# Fitting an antibody Fv to a STAS domain protein

How can a binder cover an oily patch while satisfying the charges around it? This mostly helical site on a STAS domain protein from Pirellulaceae mixes leucines and an isoleucine with several acidic side chains and an arginine. Burying hydrocarbon is generally favorable, but taking water away from a charged group is costly unless a partner replaces it.

Target sequence: MFQCSKQGSVFVLSGNDPLSRDHTLELAGHCDNCFGHGQPKIVFDLRNVPLLDSAGLEFLLDLRDRCLRHGGAVQLAAPNPLCQEILQATELQRDFTIWDDLVSAVGSFSR

Starting Fv: VH: EVQLVQSGAEVKKPGSSVKVSCKASGGSFRRNGFSWVRQAPGQGLEWMGVIVPLVDYTNYAQKFQGRVTITADESTSTAYMELSSLRSEDTAVYYCARRGDGKEGSRNFGYWGQGTLVTVSS VL: NFMLTQPHSVSESPGKTVTISCTRSSGSIDDEDVQWYQQRPGSAPTTVIYDDSKRPSGVPDRFSGSIDSSSNSASLTISGLKTEDEADYYCQSFDSSLRSAVFGGGTKLTVL

Co-folded model of the target and the binder:
Amino acid sequence: MFQCSKQGSVFVLSGNDPLSRDHTLELAGHCDNCFGHGQPKIVFDLRNVPLLDSAGLEFLLDLRDRCLRHGGAVQLAAPNPLCQEILQATELQRDFTIWDDLVSAVGSFSR
Amino acid sequence: EVQLVQSGAEVKKPGSSVKVSCKASGGSFRRNGFSWVRQAPGQGLEWMGVIVPLVDYTNYAQKFQGRVTITADESTSTAYMELSSLRSEDTAVYYCARRGDGKEGSRNFGYWGQGTLVTVSS
Amino acid sequence: NFMLTQPHSVSESPGKTVTISCTRSSGSIDDEDVQWYQQRPGSAPTTVIYDDSKRPSGVPDRFSGSIDSSSNSASLTISGLKTEDEADYYCQSFDSSLRSAVFGGGTKLTVL
């Protein structure tokens, strides 16, 4: 299950299910809430996400592109060792800033 | 040392399919991107697509979307490219290429197979 | 998406210096690293420059790569030209929006 919360002006996506094809529709619903009348500021907290598959990677890229089109950004926080390996092997670490913890990722929007 | 060895030349009829193999040795097969690049006679290089075996991630050039399928078999360290609905203009040398070495990952082609000639004729 | 434009052919005498250009049509040449490949007749391409200006092991230092942001282009320079340098040369970059490799049209280098 995935959820969206807010910390100041920043939307935090989090969950404990795989970022996979079976969950992309649920995630798209939460992300629509992040695209109001302003620049989207999103942190995806990956701390409890057990894995990323190819559909999940495409979702992250689409989310990034959508944020950029609206003048905003998405940051990734706290991927587990497997997710970090996947991000490195697919070279998505070149397309995202990846933070060690949620607080640092949220703080990135205040600097 | 990294080596990429491709399957032999093929002659195909229009409307058929071809599947070219690329056996990799040296380095981690699953963690590296493997691309397919073709070259028609007297022409330049044309990127077709990539696979990252670790997560079976694929991306195809729009020109080939719907006709190309790139797969990988980790047990044999072999990447495959299948092109369907062949036409005479698909006559080309087909190369597999692995990403170059680097600690941040690389969007270059550091290692190339020897090429596989596919001839499409009636 | 963008194109990389190279001269169709260049020629120069042994011992001289040649520069092959690679101009990006839209977006900035600085957005992604540029690679250069040498292809001799009947052979697979081999890398002579990667990440704009780096040489793989075994490539002589007379091969160099550079970026000119003001002309939105990359260049491959070969000094001390030798007859074995006669080949086709391709630049390559990456389109991050399509996550696709983009090759230049290629340049035939003739060493006279």

Every structure and effect on binding here comes from computational prediction, not measurement. Binder residues are marked heavy or light and numbered sequentially along each chain. Each design is made from, and compared with, the best so far, called the incumbent.

## Heavy p.Thr58Asn/p.Glu104Ser

What happens with asparagine in CDR-H2 and serine in CDR-H3? Predicted affinity is lower, and the starting design remains the incumbent. Heavy Thr58 has no consistent target contact, while heavy Glu104 only grazes target Gln93 and Arg94. The edited Fv cannot be placed reliably, and these sparse contacts do not explain the loss.

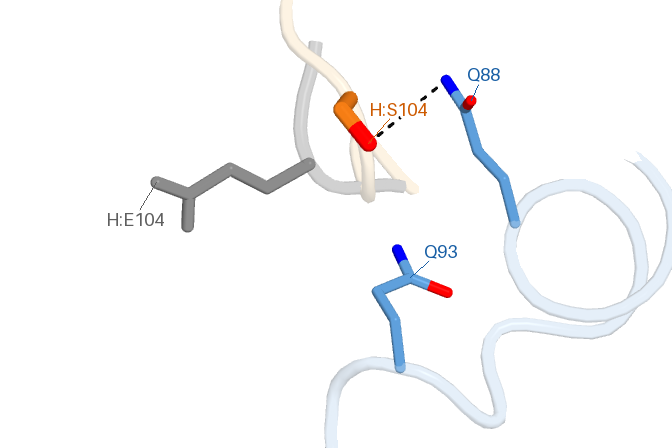
Heavy p.Glu104Ser is shown near target Gln88 and Gln93, with the old side chain gray, the new one orange and target residues blue. In every panel, a dashed line is a polar contact in that particular model; the discussion ignores those that don't recur across predictions.

## Heavy p.Ser106His/p.Arg107Leu

How do histidine and leucine fare side by side in CDR-H3? They are predicted to impair binding greatly and are dropped. In the incumbent, heavy Ser106 just brushes target Glu91, but heavy Arg107 forms salt bridges with target Glu91 and Asp95. Leucine cannot make those bridges, a plausible cause, although the new pose is uncertain and this design does not separate the edits.

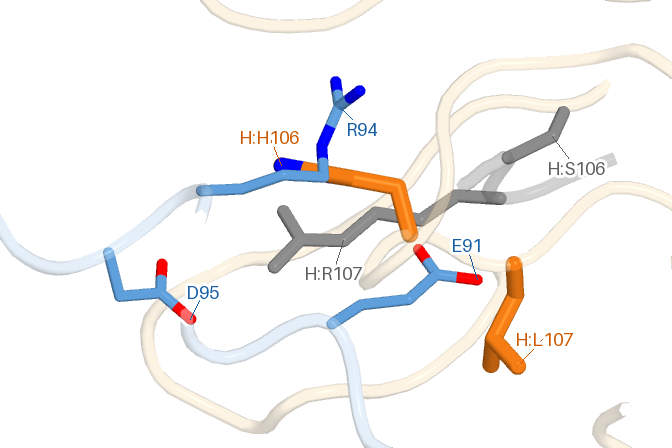
Heavy p.Ser106His/p.Arg107Leu is overlaid on the incumbent's pose beside target Glu91, Arg94 and Asp95.

## Heavy p.Gly102Glu

Does it matter if a CDR-H3 glycine becomes glutamate? The edit is predicted to improve binding and is carried forward. Neither residue holds a steady contact with the target, so the contacts offer no explanation. Replacing glycine might restrict the loop's motion, but that is conjecture.

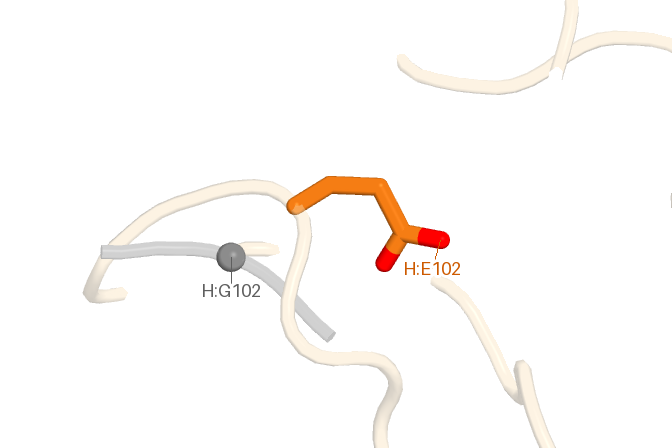
Heavy p.Gly102Glu is shown with no target residue near enough to draw.

## Heavy p.Arg31Ser

What comes of exchanging a CDR-H1 arginine for serine? This design is expected to be a stronger binder and becomes the incumbent. Heavy Arg31 lies against target Glu85 and forms a salt bridge with it; serine makes a hydrogen bond instead. A short hydroxyl side chain may satisfy the acid without the cost of immobilizing a long one.

Other contacts shift too. Heavy Arg107 gains a hydrogen bond to the backbone of target Glu91, light Glu32 comes near the like-charged target Asp95, and heavy Tyr57 and light Arg99 lose their contacts with target Thr90.

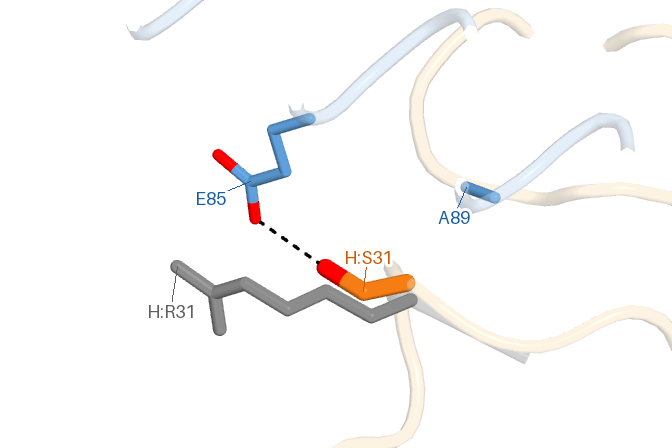
Heavy p.Arg31Ser appears with target Glu85 and Ala89.

## Heavy p.Arg107Asp

How does the site respond to a charge reversal in CDR-H3? Predicted affinity is far lower, so arginine stays. Heavy Arg107 pairs with target Glu91 and Asp95, despite resting against the positive target Arg94. No dependable pose emerges for aspartate, but it would presumably give up both salt bridges and face repulsion from the two acids.

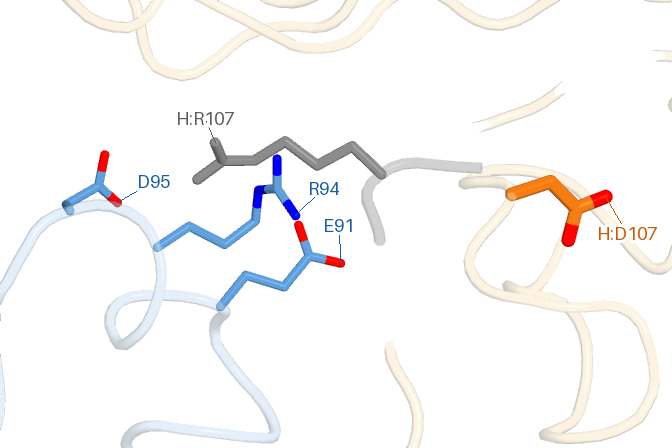
Heavy p.Arg107Asp is superimposed on the incumbent's pose with target Glu91, Arg94 and Asp95.

## Heavy p.Leu54Ile/p.Val55Leu

What if two aliphatic residues in CDR-H2 change shape together? The result is expected to be a much weaker binder, and the incumbent stands. Heavy Leu54 sits against target Glu85 and Ile86, and heavy Val55 also meets that isoleucine. Both edits preserve hydrophobic character, which suggests a problem of fit, but without a reliable pose neither can be singled out.

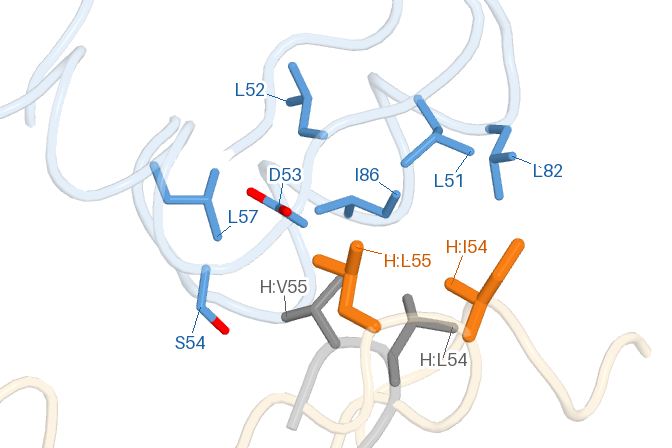
Heavy p.Leu54Ile/p.Val55Leu is drawn among target residues including Ser54, Leu57, Leu82 and Ile86.

## Heavy p.Glu104His / light p.Arg99Lys

What do histidine in CDR-H3 and lysine in CDR-L3 do together? They are predicted to impair binding severely, and neither is kept. Heavy Glu104 only skims target Arg94, whereas light Arg99 contacts target Leu61 and forms a salt bridge with target Asp95. Lysine keeps the charge but lacks arginine's reach and flat, hydrogen-bonding tip. That may matter, though the new arrangement is unresolved and the histidine could also contribute.

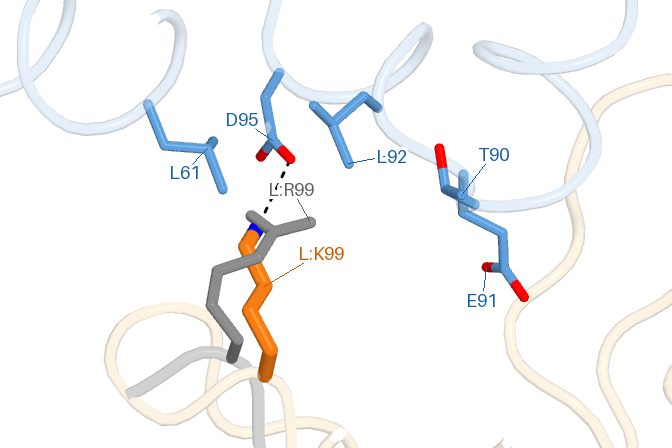
Light p.Arg99Lys is shown with target Leu61, Thr90, Glu91, Leu92 and Asp95.

## Heavy p.Leu54Phe

How does an aromatic ring fare in place of this CDR-H2 leucine? Predicted affinity is much lower, leaving the incumbent unchanged. Heavy Leu54 nestles against target Glu85 and Ile86 on a helix. The larger, flat ring may not fit that space, although the model gives no trustworthy placement to confirm it.

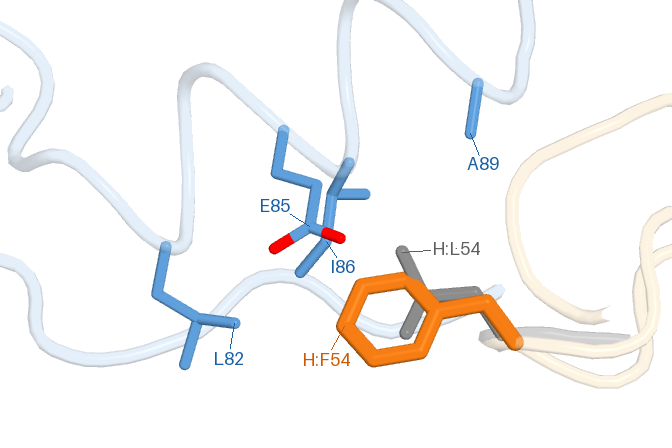
Heavy p.Leu54Phe appears beside target Leu82, Glu85, Ile86 and Ala89.

## Heavy p.Ser106Gln

What does a longer polar side chain do here in CDR-H3? It is predicted to impair binding sharply and is discarded. Heavy Ser106 makes only glancing contact with target Glu91 and Arg94. Glutamine leans on target Glu91 and hydrogen-bonds to target Gln93, but heavy Arg107 loses its salt bridge to target Asp95. Light Glu32 also ceases to be near that acid. The added contacts seem to come at the expense of a more valuable one next door.

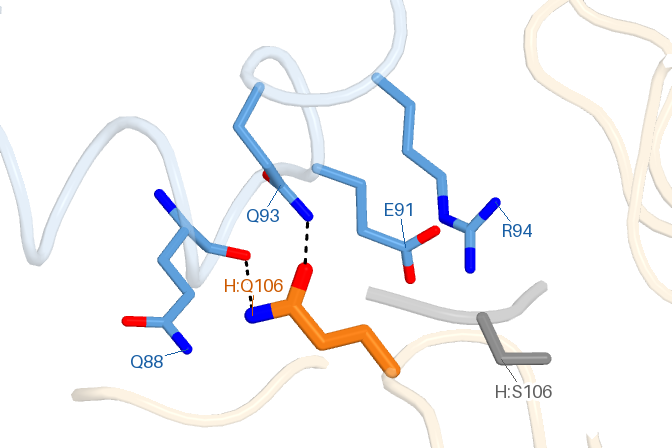
Heavy p.Ser106Gln is drawn with target Gln88, Glu91, Gln93 and Arg94.

## Heavy p.Arg107Leu

What does this leucine do on its own? The design is expected to be a far weaker binder and is set aside. Its pose is uncertain, but leucine's side chain can reproduce neither arginine's salt bridges to target Glu91 and Asp95 nor its hydrogen bond to the target backbone. Together with the aspartate result, this suggests that the position needs arginine's charge and hydrogen-bond donors.

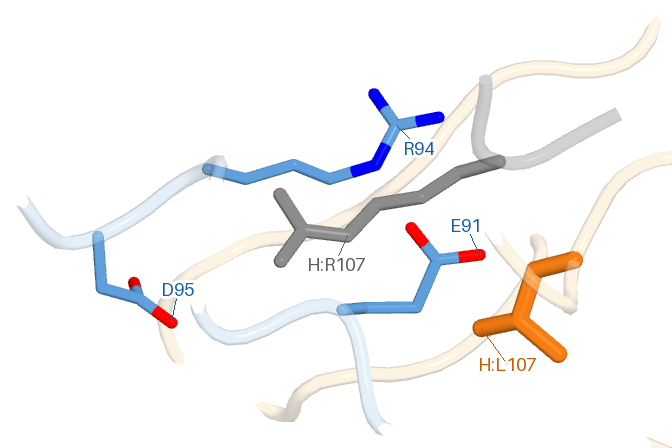
Heavy p.Arg107Leu is shown near target Glu91, Arg94 and Asp95.

## Heavy p.Tyr57Trp / light p.Ser100Tyr

What follows from putting larger aromatic side chains in CDR-H2 and CDR-L3? Predicted affinity is higher, and both edits join the incumbent. Heavy Tyr57 contacts only target Ser54. Tryptophan spreads across target Ser54, Leu57, Glu58, Leu61, Thr90 and Leu92, and hydrogen-bonds to that glutamate. Its broad ring and NH group suit a leucine patch with an acidic edge. Light position 100 has no lasting contact before or after, so tryptophan is the likelier contributor, though no design isolates it.

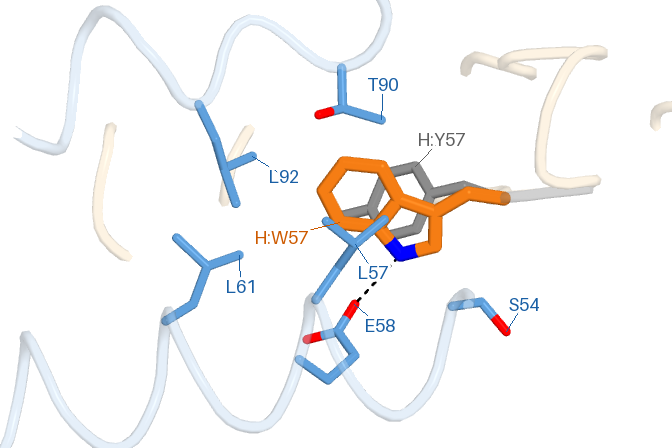
Heavy p.Tyr57Trp appears with target Ser54, Leu57, Glu58, Leu61, Thr90 and Leu92.

## Heavy p.Leu54Ile / light p.Asp51Gln

How does isoleucine in CDR-H2 fare alongside glutamine in CDR-L2? The pair is predicted to improve binding and is retained. Heavy Ile54 meets target Glu85 and Ile86 as leucine does, and neither residue at light position 51 engages the target consistently.

Elsewhere, heavy Ser31 settles against target Glu85, and the backbones of heavy Lys103 and Ser106 gain hydrogen bonds to target Gln93 and Glu91, respectively. Heavy Arg107 loses its salt bridge to target Glu91, while light Glu32 is no longer close to target Asp95. The gain may reflect this wider adjustment and cannot be assigned to either edit. In hindsight, heavy p.Val55Leu looks more suspect in the earlier pairing, although the surrounding sequence differs.

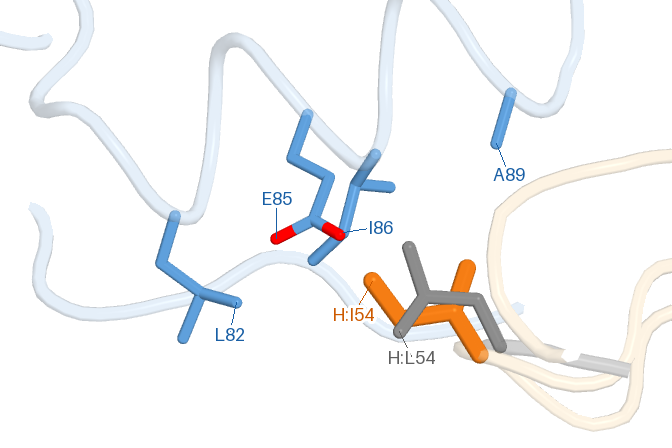
Heavy p.Leu54Ile is drawn beside target Leu82, Glu85, Ile86 and Ala89.

## Heavy p.Lys103Ala/p.Arg107Gly

What happens when two basic CDR-H3 residues are trimmed? Predicted affinity is far lower, and the incumbent holds. Heavy Lys103 bonds to target Gln93 through its backbone, which alanine could in principle preserve. Glycine, however, removes the side chain that links heavy Arg107 to target Asp95, and may loosen the loop. That fits the other arginine replacements, but the pose is undetermined and both edits may matter.

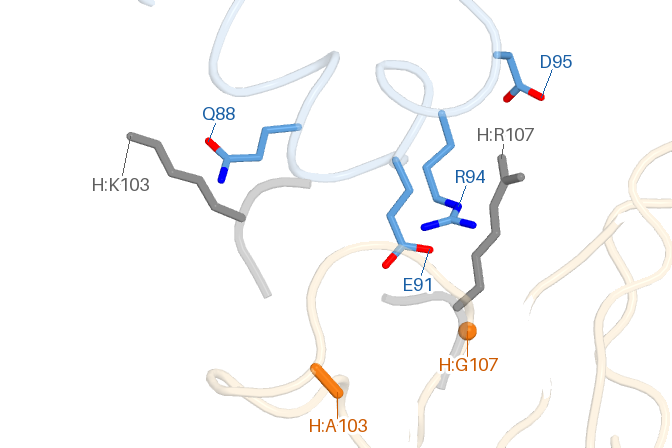
Heavy p.Lys103Ala/p.Arg107Gly is laid over the incumbent's pose with target Gln88, Glu91, Arg94 and Asp95.

## Heavy p.Arg99Gln / light p.Glu32Trp

What is the effect of neutralizing one charge on each chain? This design is expected to be a much weaker binder and is not adopted. Heavy Arg99 forms a salt bridge with target Glu91 and a hydrogen bond to the backbone of target Gln88, while light Glu32 pairs with target Arg94. The edited Fv finds no convincing placement. Losing either charge pair, or both, could account for the result.

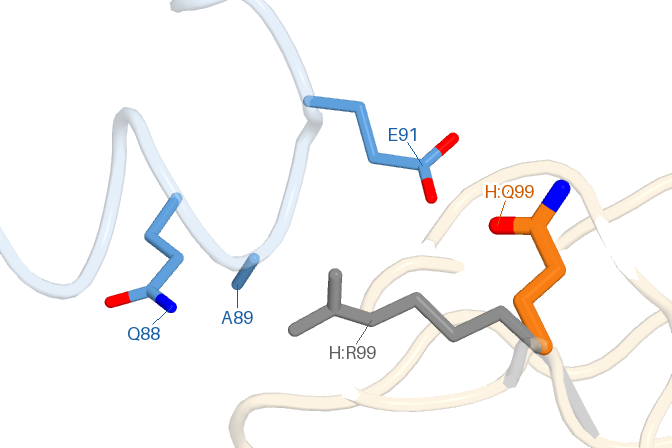
Heavy p.Arg99Gln is overlaid on the incumbent's pose near target Gln88, Ala89 and Glu91.

## What this target wants from a binder

The best design carries heavy p.Arg31Ser/p.Leu54Ile/p.Tyr57Trp/p.Gly102Glu and light p.Asp51Gln/p.Ser100Tyr. Its predicted affinity is far higher than the starting design's, and its interface is modelled with confidence.

Final Fv: VH: EVQLVQSGAEVKKPGSSVKVSCKASGGSFRSNGFSWVRQAPGQGLEWMGVIVPIVDWTNYAQKFQGRVTITADESTSTAYMELSSLRSEDTAVYYCARRGDEKEGSRNFGYWGQGTLVTVSS VL: NFMLTQPHSVSESPGKTVTISCTRSSGSIDDEDVQWYQQRPGSAPTTVIYQDSKRPSGVPDRFSGSIDSSSNSASLTISGLKTEDEADYYCQSFDSSLRYAVFGGGTKLTVL

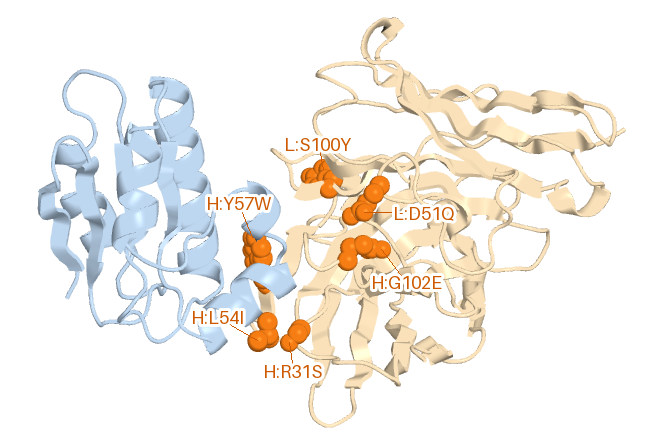
The whole final complex shows the target in pale blue, the binder in pale orange and side chains that differ from the start as orange spheres.

The predictions favor a hydrophobic CDR-H2: heavy Val52, Ile54 and Val55 against the target surface around Ile86 and Ala89, with heavy Trp57 across the leucine patch. Around it they favor matched charges: heavy Arg30 with target Glu85, heavy Arg99 with target Glu91, heavy Arg107 and light Arg99 with target Asp95, and light Glu32 and Asp33 with target Arg94. Small, hydrogen-bonding serines suit heavy positions 31 and 106.

They most clearly disfavor replacing heavy Arg107, placing phenylalanine at heavy position 54, or lengthening heavy Ser106 to glutamine. Changes to heavy Val55, light Glu32 or either chain's Arg99 also look risky, though that evidence comes only from paired edits.